A binder for this site on a DUF6950 family protein must cover greasy and aromatic side chains while accommodating the arginines, histidines and glutamate among them. Burying the first group pays, but burying the second without polar partners is costly.

Target sequence: MRNHNWHVDLAHFIEERRHRPFVWGEHDCCLFCADAAVLTCGTDPAEPYRGRYDDEPGAWQALKDYGDGTIAGAWSKCFDEIEVRQIQRGDVCLFEANPAAELPQARHACALSFGSRLWVVTPGDGGLRTLPLSSAVKAWRVE

Starting binder: MKLKEKLKKIVEEKLEELLKDIEIIKKDVVFIEEDEGVDINIYVYVKKEEDVLRTLNILLDYFDKNYEGEVEVYLDDGVLNFLYFVKKEN

Predicted structure:
């Protein structure tokens, strides 16, 4: 169940994070989305993984060590999967970020739906980027 | 300082003028920079339910006349959400 002012709070959250640089284990594609879920409904799909990694190989190892090895599994443990056409503001999805990645689980990243766009933390110091909603390949109702 | 700072200055002042005759309990505006434009997210909690539609029409009229962009509108627990994406020009 979402907090009363989740829509306003989420807008301020996105604005506050707009230029924050990517940092594995602090502000990455999955933790950004998990922080949004905590803000809007108080449920944290990243809780088992926080403090467990500080680089990319560590992130994938943490998913294996503390979950089922997948980002999708972490989200499905907390929220119901929905069809991508059902995505609404505040929902989270996966998109294909690295189609050439050797590890299949490394090919996807988390994105947050807001303003009829997907918001993504990408590596580097450029902050958030947006993608069309059509980029989503798997989605969850965050509530 | 570009589109976001320009829009913030203009829109915040204009909203006060546009909505001066509407009883508003609470108002907030969030400006979010994107690569191809700026999101202007306006949240208005009007005191009288019958003023919701009038407020929406005032905002639509102003933004449609002054900007090129896309709009989304929601009503969440009595709060009018007016989300307008202003596209950058070239």
């Amino acid at each position: 169940m979402r907090n009363h002012n989740w829509h306003v709070d989420l807008a301020h959250f996105i604005e506050e994070r707009r230029h924050r640089p990517f940092v594995w284990g602090e502000h990455d594609c999955c933790l950004f989305c998990a922080d949004a879920a905590v803000l809007t409904c108080g449920t944290d799909p990243a809780e088992p993984y926080r403090g467990r990694y500080d680089d990319e190989p560590g992130a994938w190892q943490a998913l294996k060590d503390y979950g089922d090895g997948t980002i999708a599994g972490a989200w499905s443990k907390c929220f119901d999967e929905i069809e991508v056409r059902q995505i609404q503001r505040g929902d989270v999805c996966l998109f294909e970020a690295n189609p050439a990645a050797e590890l299949p689980q490394a090919r996807h990243a988390c994105a947050l739906s807001f303003g009829s766009r997907l918001w993504v933390v990408t590596p580097g110091d450029g902050g958030l980027r947006t993608l069309p909603l059509s980029s989503a390949v798997k989605a969850w109702r965050v509530e | 300082m570009k589109l976001k700072e320009k829009l913030k200055k203009i829109v915040e002042e204009k909203l006060e003028e546009l909505l001066k005759d509407i009883e508003i309990i609470k108002k907030d505006v969030v400006f979010i920079e994107e690569d191809e434009g700026v999101d202007i997210n306006i949240y208005v909690y009007v005191k009288k339910e019958e003023d919701v539609l009038r407020t929406l029409n005032i905002l639509l009229d102003y933004f449609d006349k002054n900007y090129e962009g896309e709009v989304e509108v929601y009503l969440d627990d009595g709060v009018l959400n007016f989300l307008y994406f202003v596209k950058k020009e070239n």

At the outset, the binder's first strand runs across target A11, H12, I14, E15 and W119, its other strands reach target H7, V8 and R89, and acidic side chains pair with target R18, R89 and R117. All structures and effects here come from computational prediction, and none is confirmed by experiment. Each mutant is made from the current lead, the best design so far, and compared with it. Numbered residues belong to the binder unless marked as the target's.

Problem: Is the binder predicted to bind better with Y43->N/E72->K?

Solution: No, far worse. On the second strand, Y43 covers target H7, V8 and A11, whereas asparagine keeps only V8 and hydrogen-bonds to target N5. On the third, lysine gives up E72's hydrogen bonds to target S116 and finds no steady partner. The binder shifts, and either mutation could be responsible.

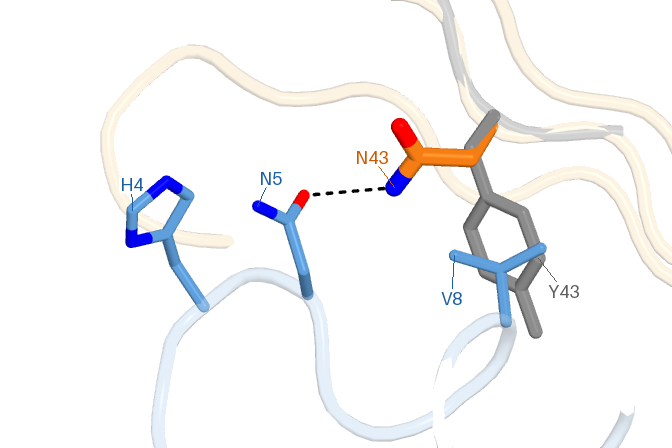
Y43->N near target H4, N5 and V8, with the old binder laid onto the new pose, the old side chain gray, the new one orange and target residues blue. Throughout, dashed lines are the polar contacts of just the one model drawn; a bond that most other predictions lack is treated as absent in the text.

Problem: Is V30->T/Y43->I a predicted upgrade over the current lead?

Solution: No, it is a steep downgrade, and the mutant cannot be placed reliably on the target. First-strand V30 rests against target A11, H12 and E15. Threonine puts a hydroxyl into that contact while isoleucine removes the broad ring at 43, so poorer packing on the target's helix is a plausible cause.

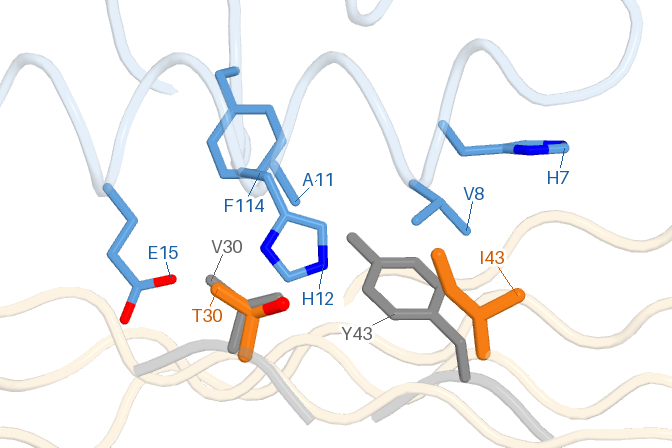
Y43->I and V30->T with target H7, V8, A11, H12, E15 and F114.

Problem: Would D28->W/D77->E change predicted binding?

Solution: Yes, it becomes much weaker, with no dependable pose. D28, on the first strand, hydrogen-bonds to target H12, and loop residue D77 lies against target H4. Exchanging a small hydrogen-bond acceptor for a bulky indole is the more drastic change, but the two effects cannot be separated.

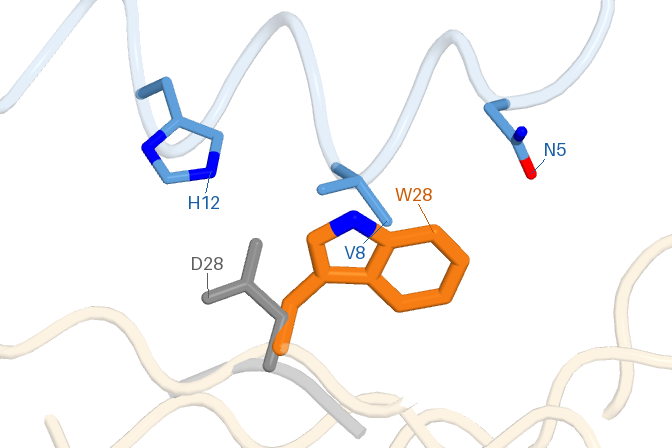
D28->W beside target N5, V8 and H12.

Problem: Describe the change in predicted affinity resulting from I32->V/Y43->M.

Solution: Predicted affinity rises, and this mutant becomes the current lead. First-strand I32 touches target I14, E15 and W119; the shorter valine trades I14 for target A11 and F114. Methionine keeps only target V8 among the tyrosine's partners. The binder resettles, with E34 leaving its salt bridge to target R117 and hydrogen-bonding to target S116. Smaller side chains may let the sheet seat better, though neither earns the credit alone here.

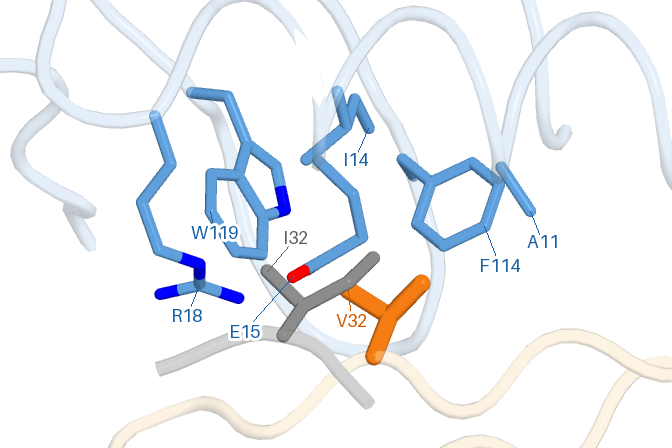
I32->V among target A11, I14, E15, R18, F114 and W119.

Problem: Tighter or looser predicted binding after F31->L/E34->K?

Solution: Much looser, and no convincing complex forms. F31 only grazes target E15, but E34, farther along the first strand, bonds to the backbone and side chain of target S116 and lies against target R117 and W119. A positive charge beside that arginine is the likelier problem.

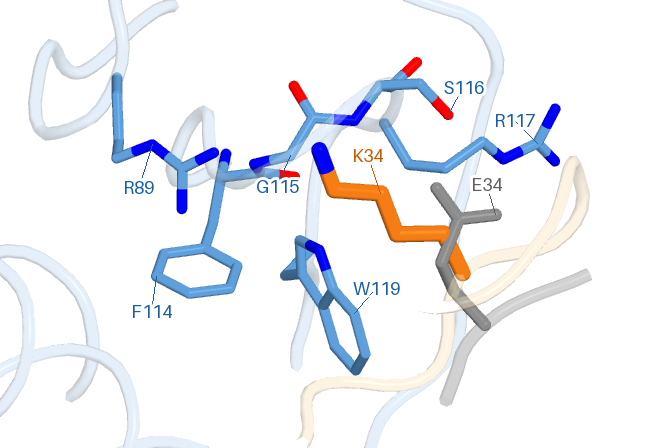
E34->K laid onto the earlier design's pose, near target R89, F114, G115, S116, R117 and W119.

Problem: Does N41->F/Y74->W improve predicted binding?

Solution: No, it is far worse, and the binder's placement becomes uncertain. Second-strand N41 touches target A11 and hydrogen-bonds to target R89, while third-strand Y74 meets target H7. Phenylalanine cannot make that bond, and two larger side chains may crowd the interface.

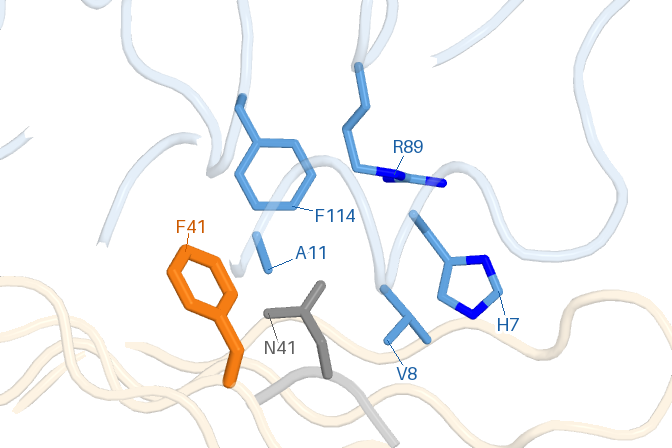
N41->F near target H7, V8, A11, R89 and F114.

Problem: Is V32->I/E34->S an upgrade in predicted binding?

Solution: No, it is a large downgrade. Isoleucine keeps the valine's partners and adds target I14. Serine retains target W119 but loses the contacts with target S116 and R117, while D39 replaces D35 in pairing with that arginine. The damage could come from either position.

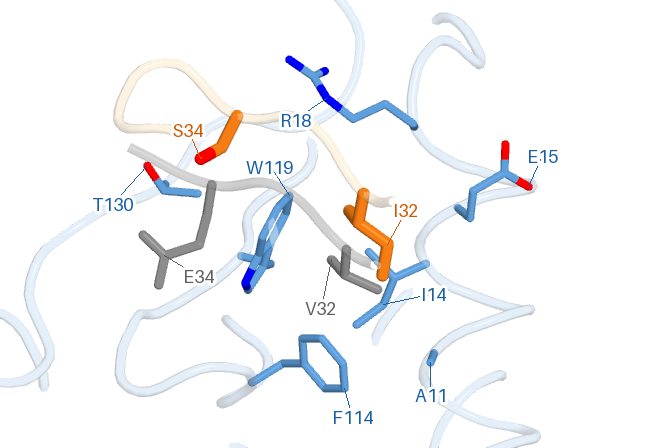
V32->I and E34->S with target A11, I14, E15, R18, F114, W119 and T130.

Problem: Would E36->D/M43->I leave predicted binding any different?

Solution: Yes, far weaker. Loop residue 36 has little contact in either form. Isoleucine at 43 keeps target V8 and adds target N5, while D28 slips off target H12 and E34 off target R117. A branched side chain may fit less easily than flexible methionine, but these modest changes do not explain so large a drop.

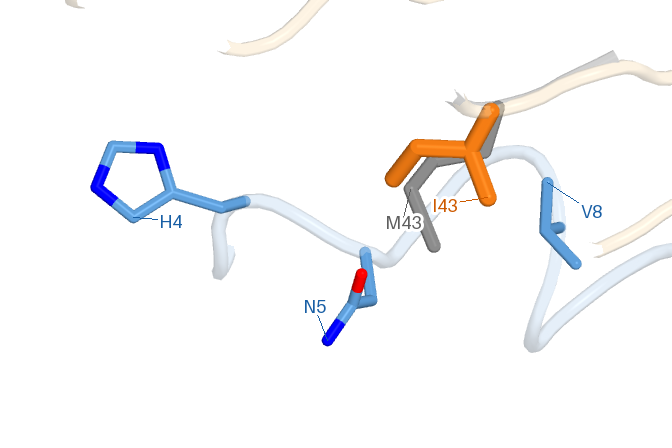
M43->I beside target H4, N5 and V8.

Problem: What happens to predicted affinity with E33->R/N81->H?

Solution: It falls. Residue 33 keeps its backbone hydrogen bond to target R18, but now brings a positive charge close to that arginine. On the fourth strand, histidine preserves N81's contact with target H7, adds target N5 and bonds to the backbone of target H4. Repulsion may outweigh those gains.

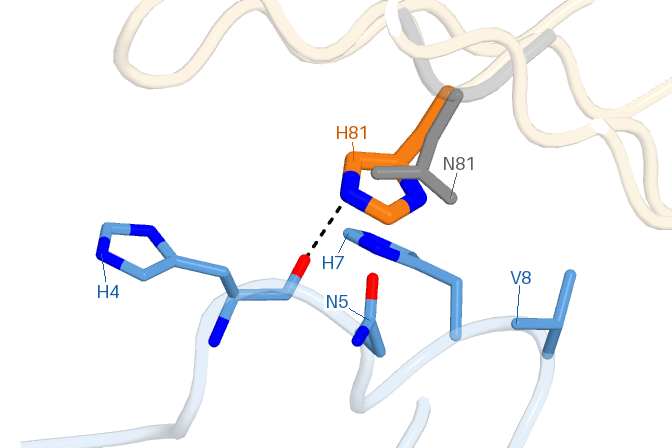
N81->H with target H4, N5, H7 and V8.

Problem: Tighter or looser in the prediction after E34->L?

Solution: Looser. Leucine still touches target W119, but cannot hydrogen-bond to target S116 and no longer meets target R117. Nearby, D35 loses its bond to target T130. In this lead, the glutamate's polar contacts appear to be worth more than added greasiness.

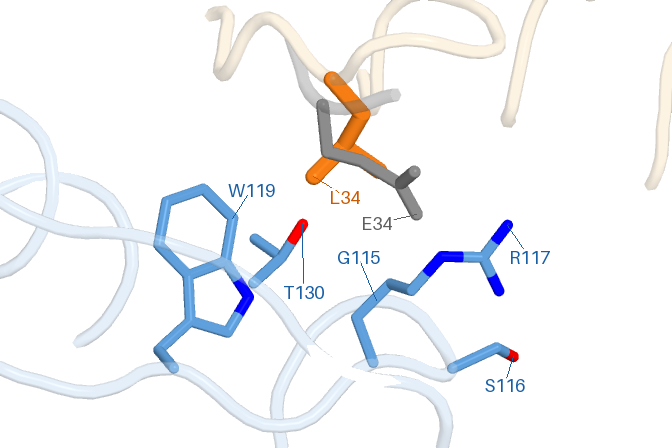
E34->L near target G115, S116, R117, W119 and T130.

Problem: Is binding expected to be better with V32->K?

Solution: No, far worse, with no trustworthy pose. Valine sits among target A11, E15, F114 and W119. Although E15 offers an opposite charge, the patch is mostly nonpolar and probably cannot house a long, charged side chain.

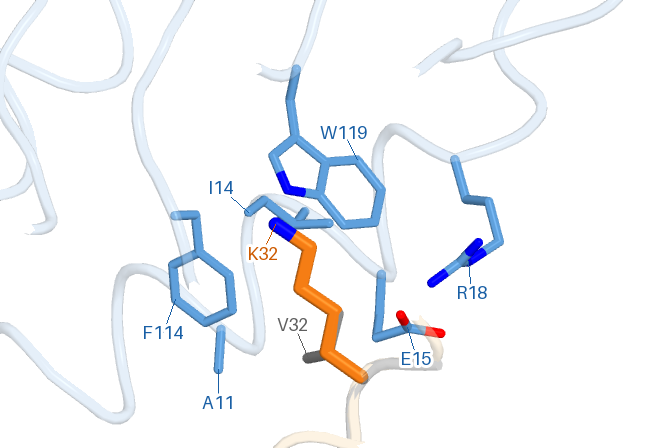
V32->K laid onto the earlier design's pose, among target A11, I14, E15, R18, F114 and W119.

Problem: Is E72->D a predicted upgrade?

Solution: No, it is a sideways move, and the lead keeps E72. In this pose the glutamate only brushes target R89, and the shorter aspartate has no lasting partner, so there seems to be little to lose.

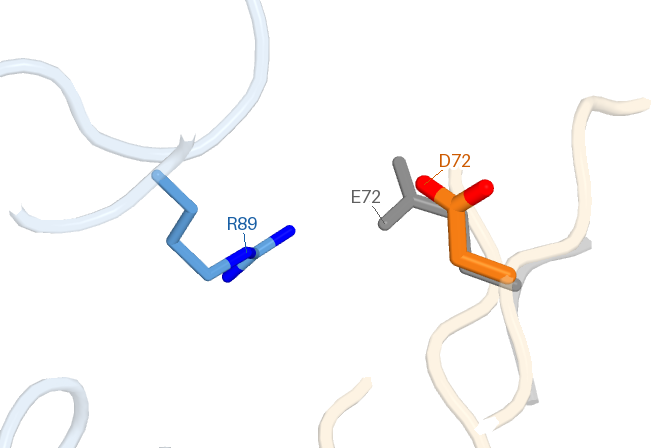
E72->D near target R89.

Problem: Would V32->I alone alter predicted binding?

Solution: Yes, it becomes much weaker. Isoleucine again adds target I14 to the valine's partners, but D39 leaves target F114 and D77 leaves target H4. One extra carbon may disturb how the rest of the sheet sits. This mutation by itself is enough for a drop like that of V32->I/E34->S, so that mutant says little about serine.

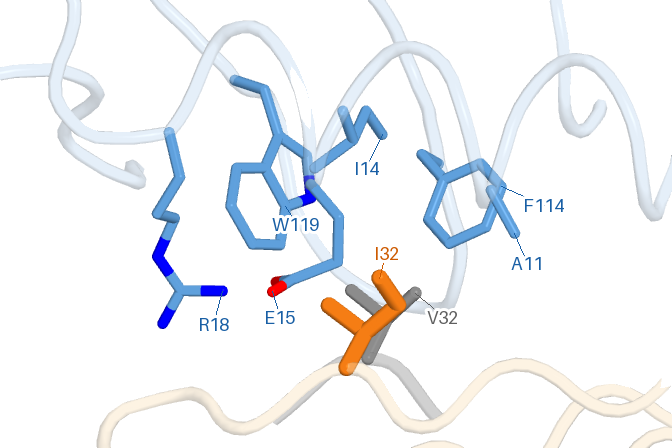
V32->I among target A11, I14, E15, R18, F114 and W119.

Problem: Describe the effect of V32->A/I42->M on predicted affinity.

Solution: It falls sharply, and the binder finds no reliable position. Alanine probably underfills the patch between target A11, F114 and W119. Second-strand I42 hardly reaches target V8, but replacing it could disturb the binder's own fold, so the blame remains shared.

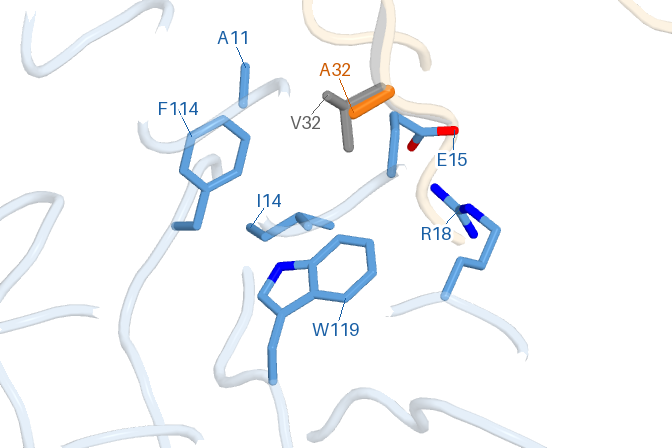
V32->A laid onto the earlier design's pose, with target A11, I14, E15, R18, F114 and W119.

Problem: Does F31->H/E34->L make modelled binding tighter or looser?

Solution: Far looser. Leucine again keeps only target W119, and D35 loses its links to target R117 and T130. The drop exceeds that from E34->L alone, suggesting a cost for histidine. Contacts at 31 do not explain it, since both rings merely skim target E15.

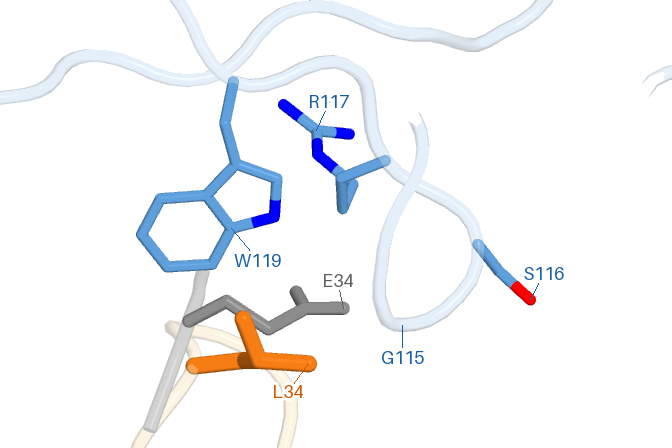
E34->L beside target G115, S116, R117 and W119.

Problem: Is the binder predicted to bind better with D39->W?

Solution: Yes, better, and this mutant takes over as the current lead. Second-strand D39 pairs with target R89 and touches target F114. Tryptophan instead lies on target G115 and hydrogen-bonds to target S116, while E72 picks up the salt bridge to R89. Glycine leaves exposed backbone that a flat ring can cover, which may explain why bulk helps here.

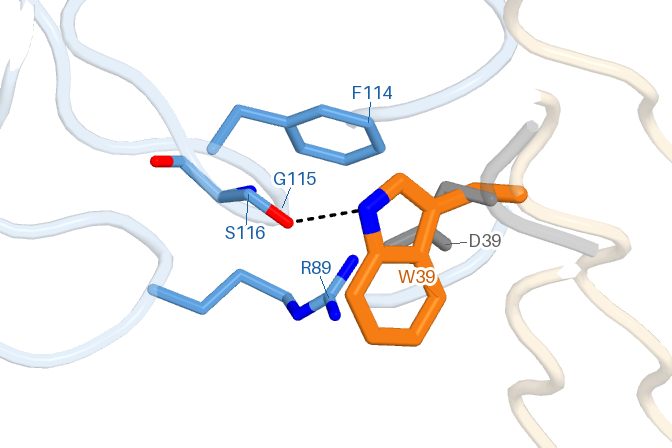
D39->W with target R89, F114, G115 and S116.

Problem: Is E34->S/L83->T a predicted upgrade over the current lead?

Solution: Yes, it is an upgrade, and both mutations are kept. Serine gives up target S116 and R117 but holds target W119. On the fourth strand, L83 rests on target H7 and R89, whereas threonine hydrogen-bonds to R89. The pose shifts, bringing V32 onto target I14 and taking D28 off target H12. With W39 now covering the neighboring target loop, the glutamate may be dispensable, but neither mutation is tested alone in this lead.

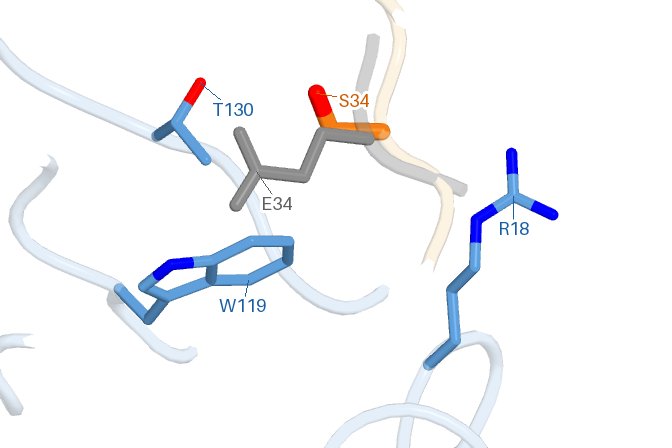
E34->S near target R18, W119 and T130, with the old binder laid onto the new pose.

The best design overall carries I32->V/E34->S/D39->W/Y43->M/L83->T. It is predicted to bind far better than the start, with a confidently modelled interface.

Final binder: MKLKEKLKKIVEEKLEELLKDIEIIKKDVVFVESDEGVWINIMVYVKKEEDVLRTLNILLDYFDKNYEGEVEVYLDDGVLNFTYFVKKEN

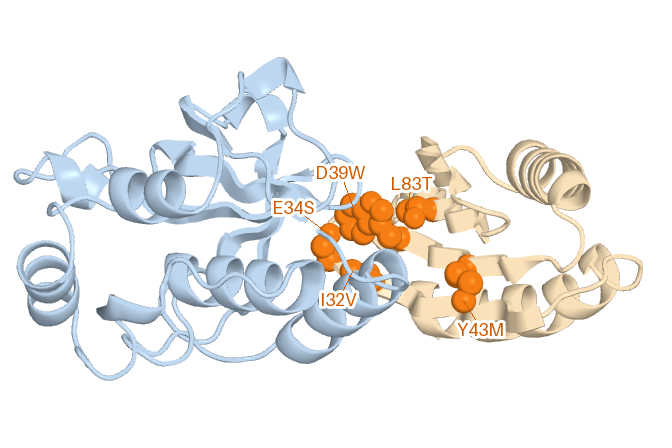
The final complex, with the target pale blue, the binder pale orange and side chains that differ from the start as orange spheres.

The predictions favor a closely fitted nonpolar center. Position 32 prefers valine, which ends up against target A11, I14 and W119; isoleucine and lysine each do far worse there. Position 39 prefers tryptophan to aspartate, and its ring finally spreads over target F114, G115, R117 and W119. V30, N41, M43, Y74 and N81 complete the cover on the target's helix, with methionine at 43 supported only in combination with V32.

Around that center, the predictions favor acidic or hydrogen-bonding partners for the arginines: E33 for target R18, E36 and E70 for target R117, and E72 and T83 for target R89. K4 pairs with target E15. Position 34 does best when polar, as glutamate or, alongside W39 and T83, as serine, and leucine there is disfavored. Positive charges at 33 and 34, alanine at 32 and larger rings at 28, 41 and 74 also look best avoided, although each is seen only with a second mutation.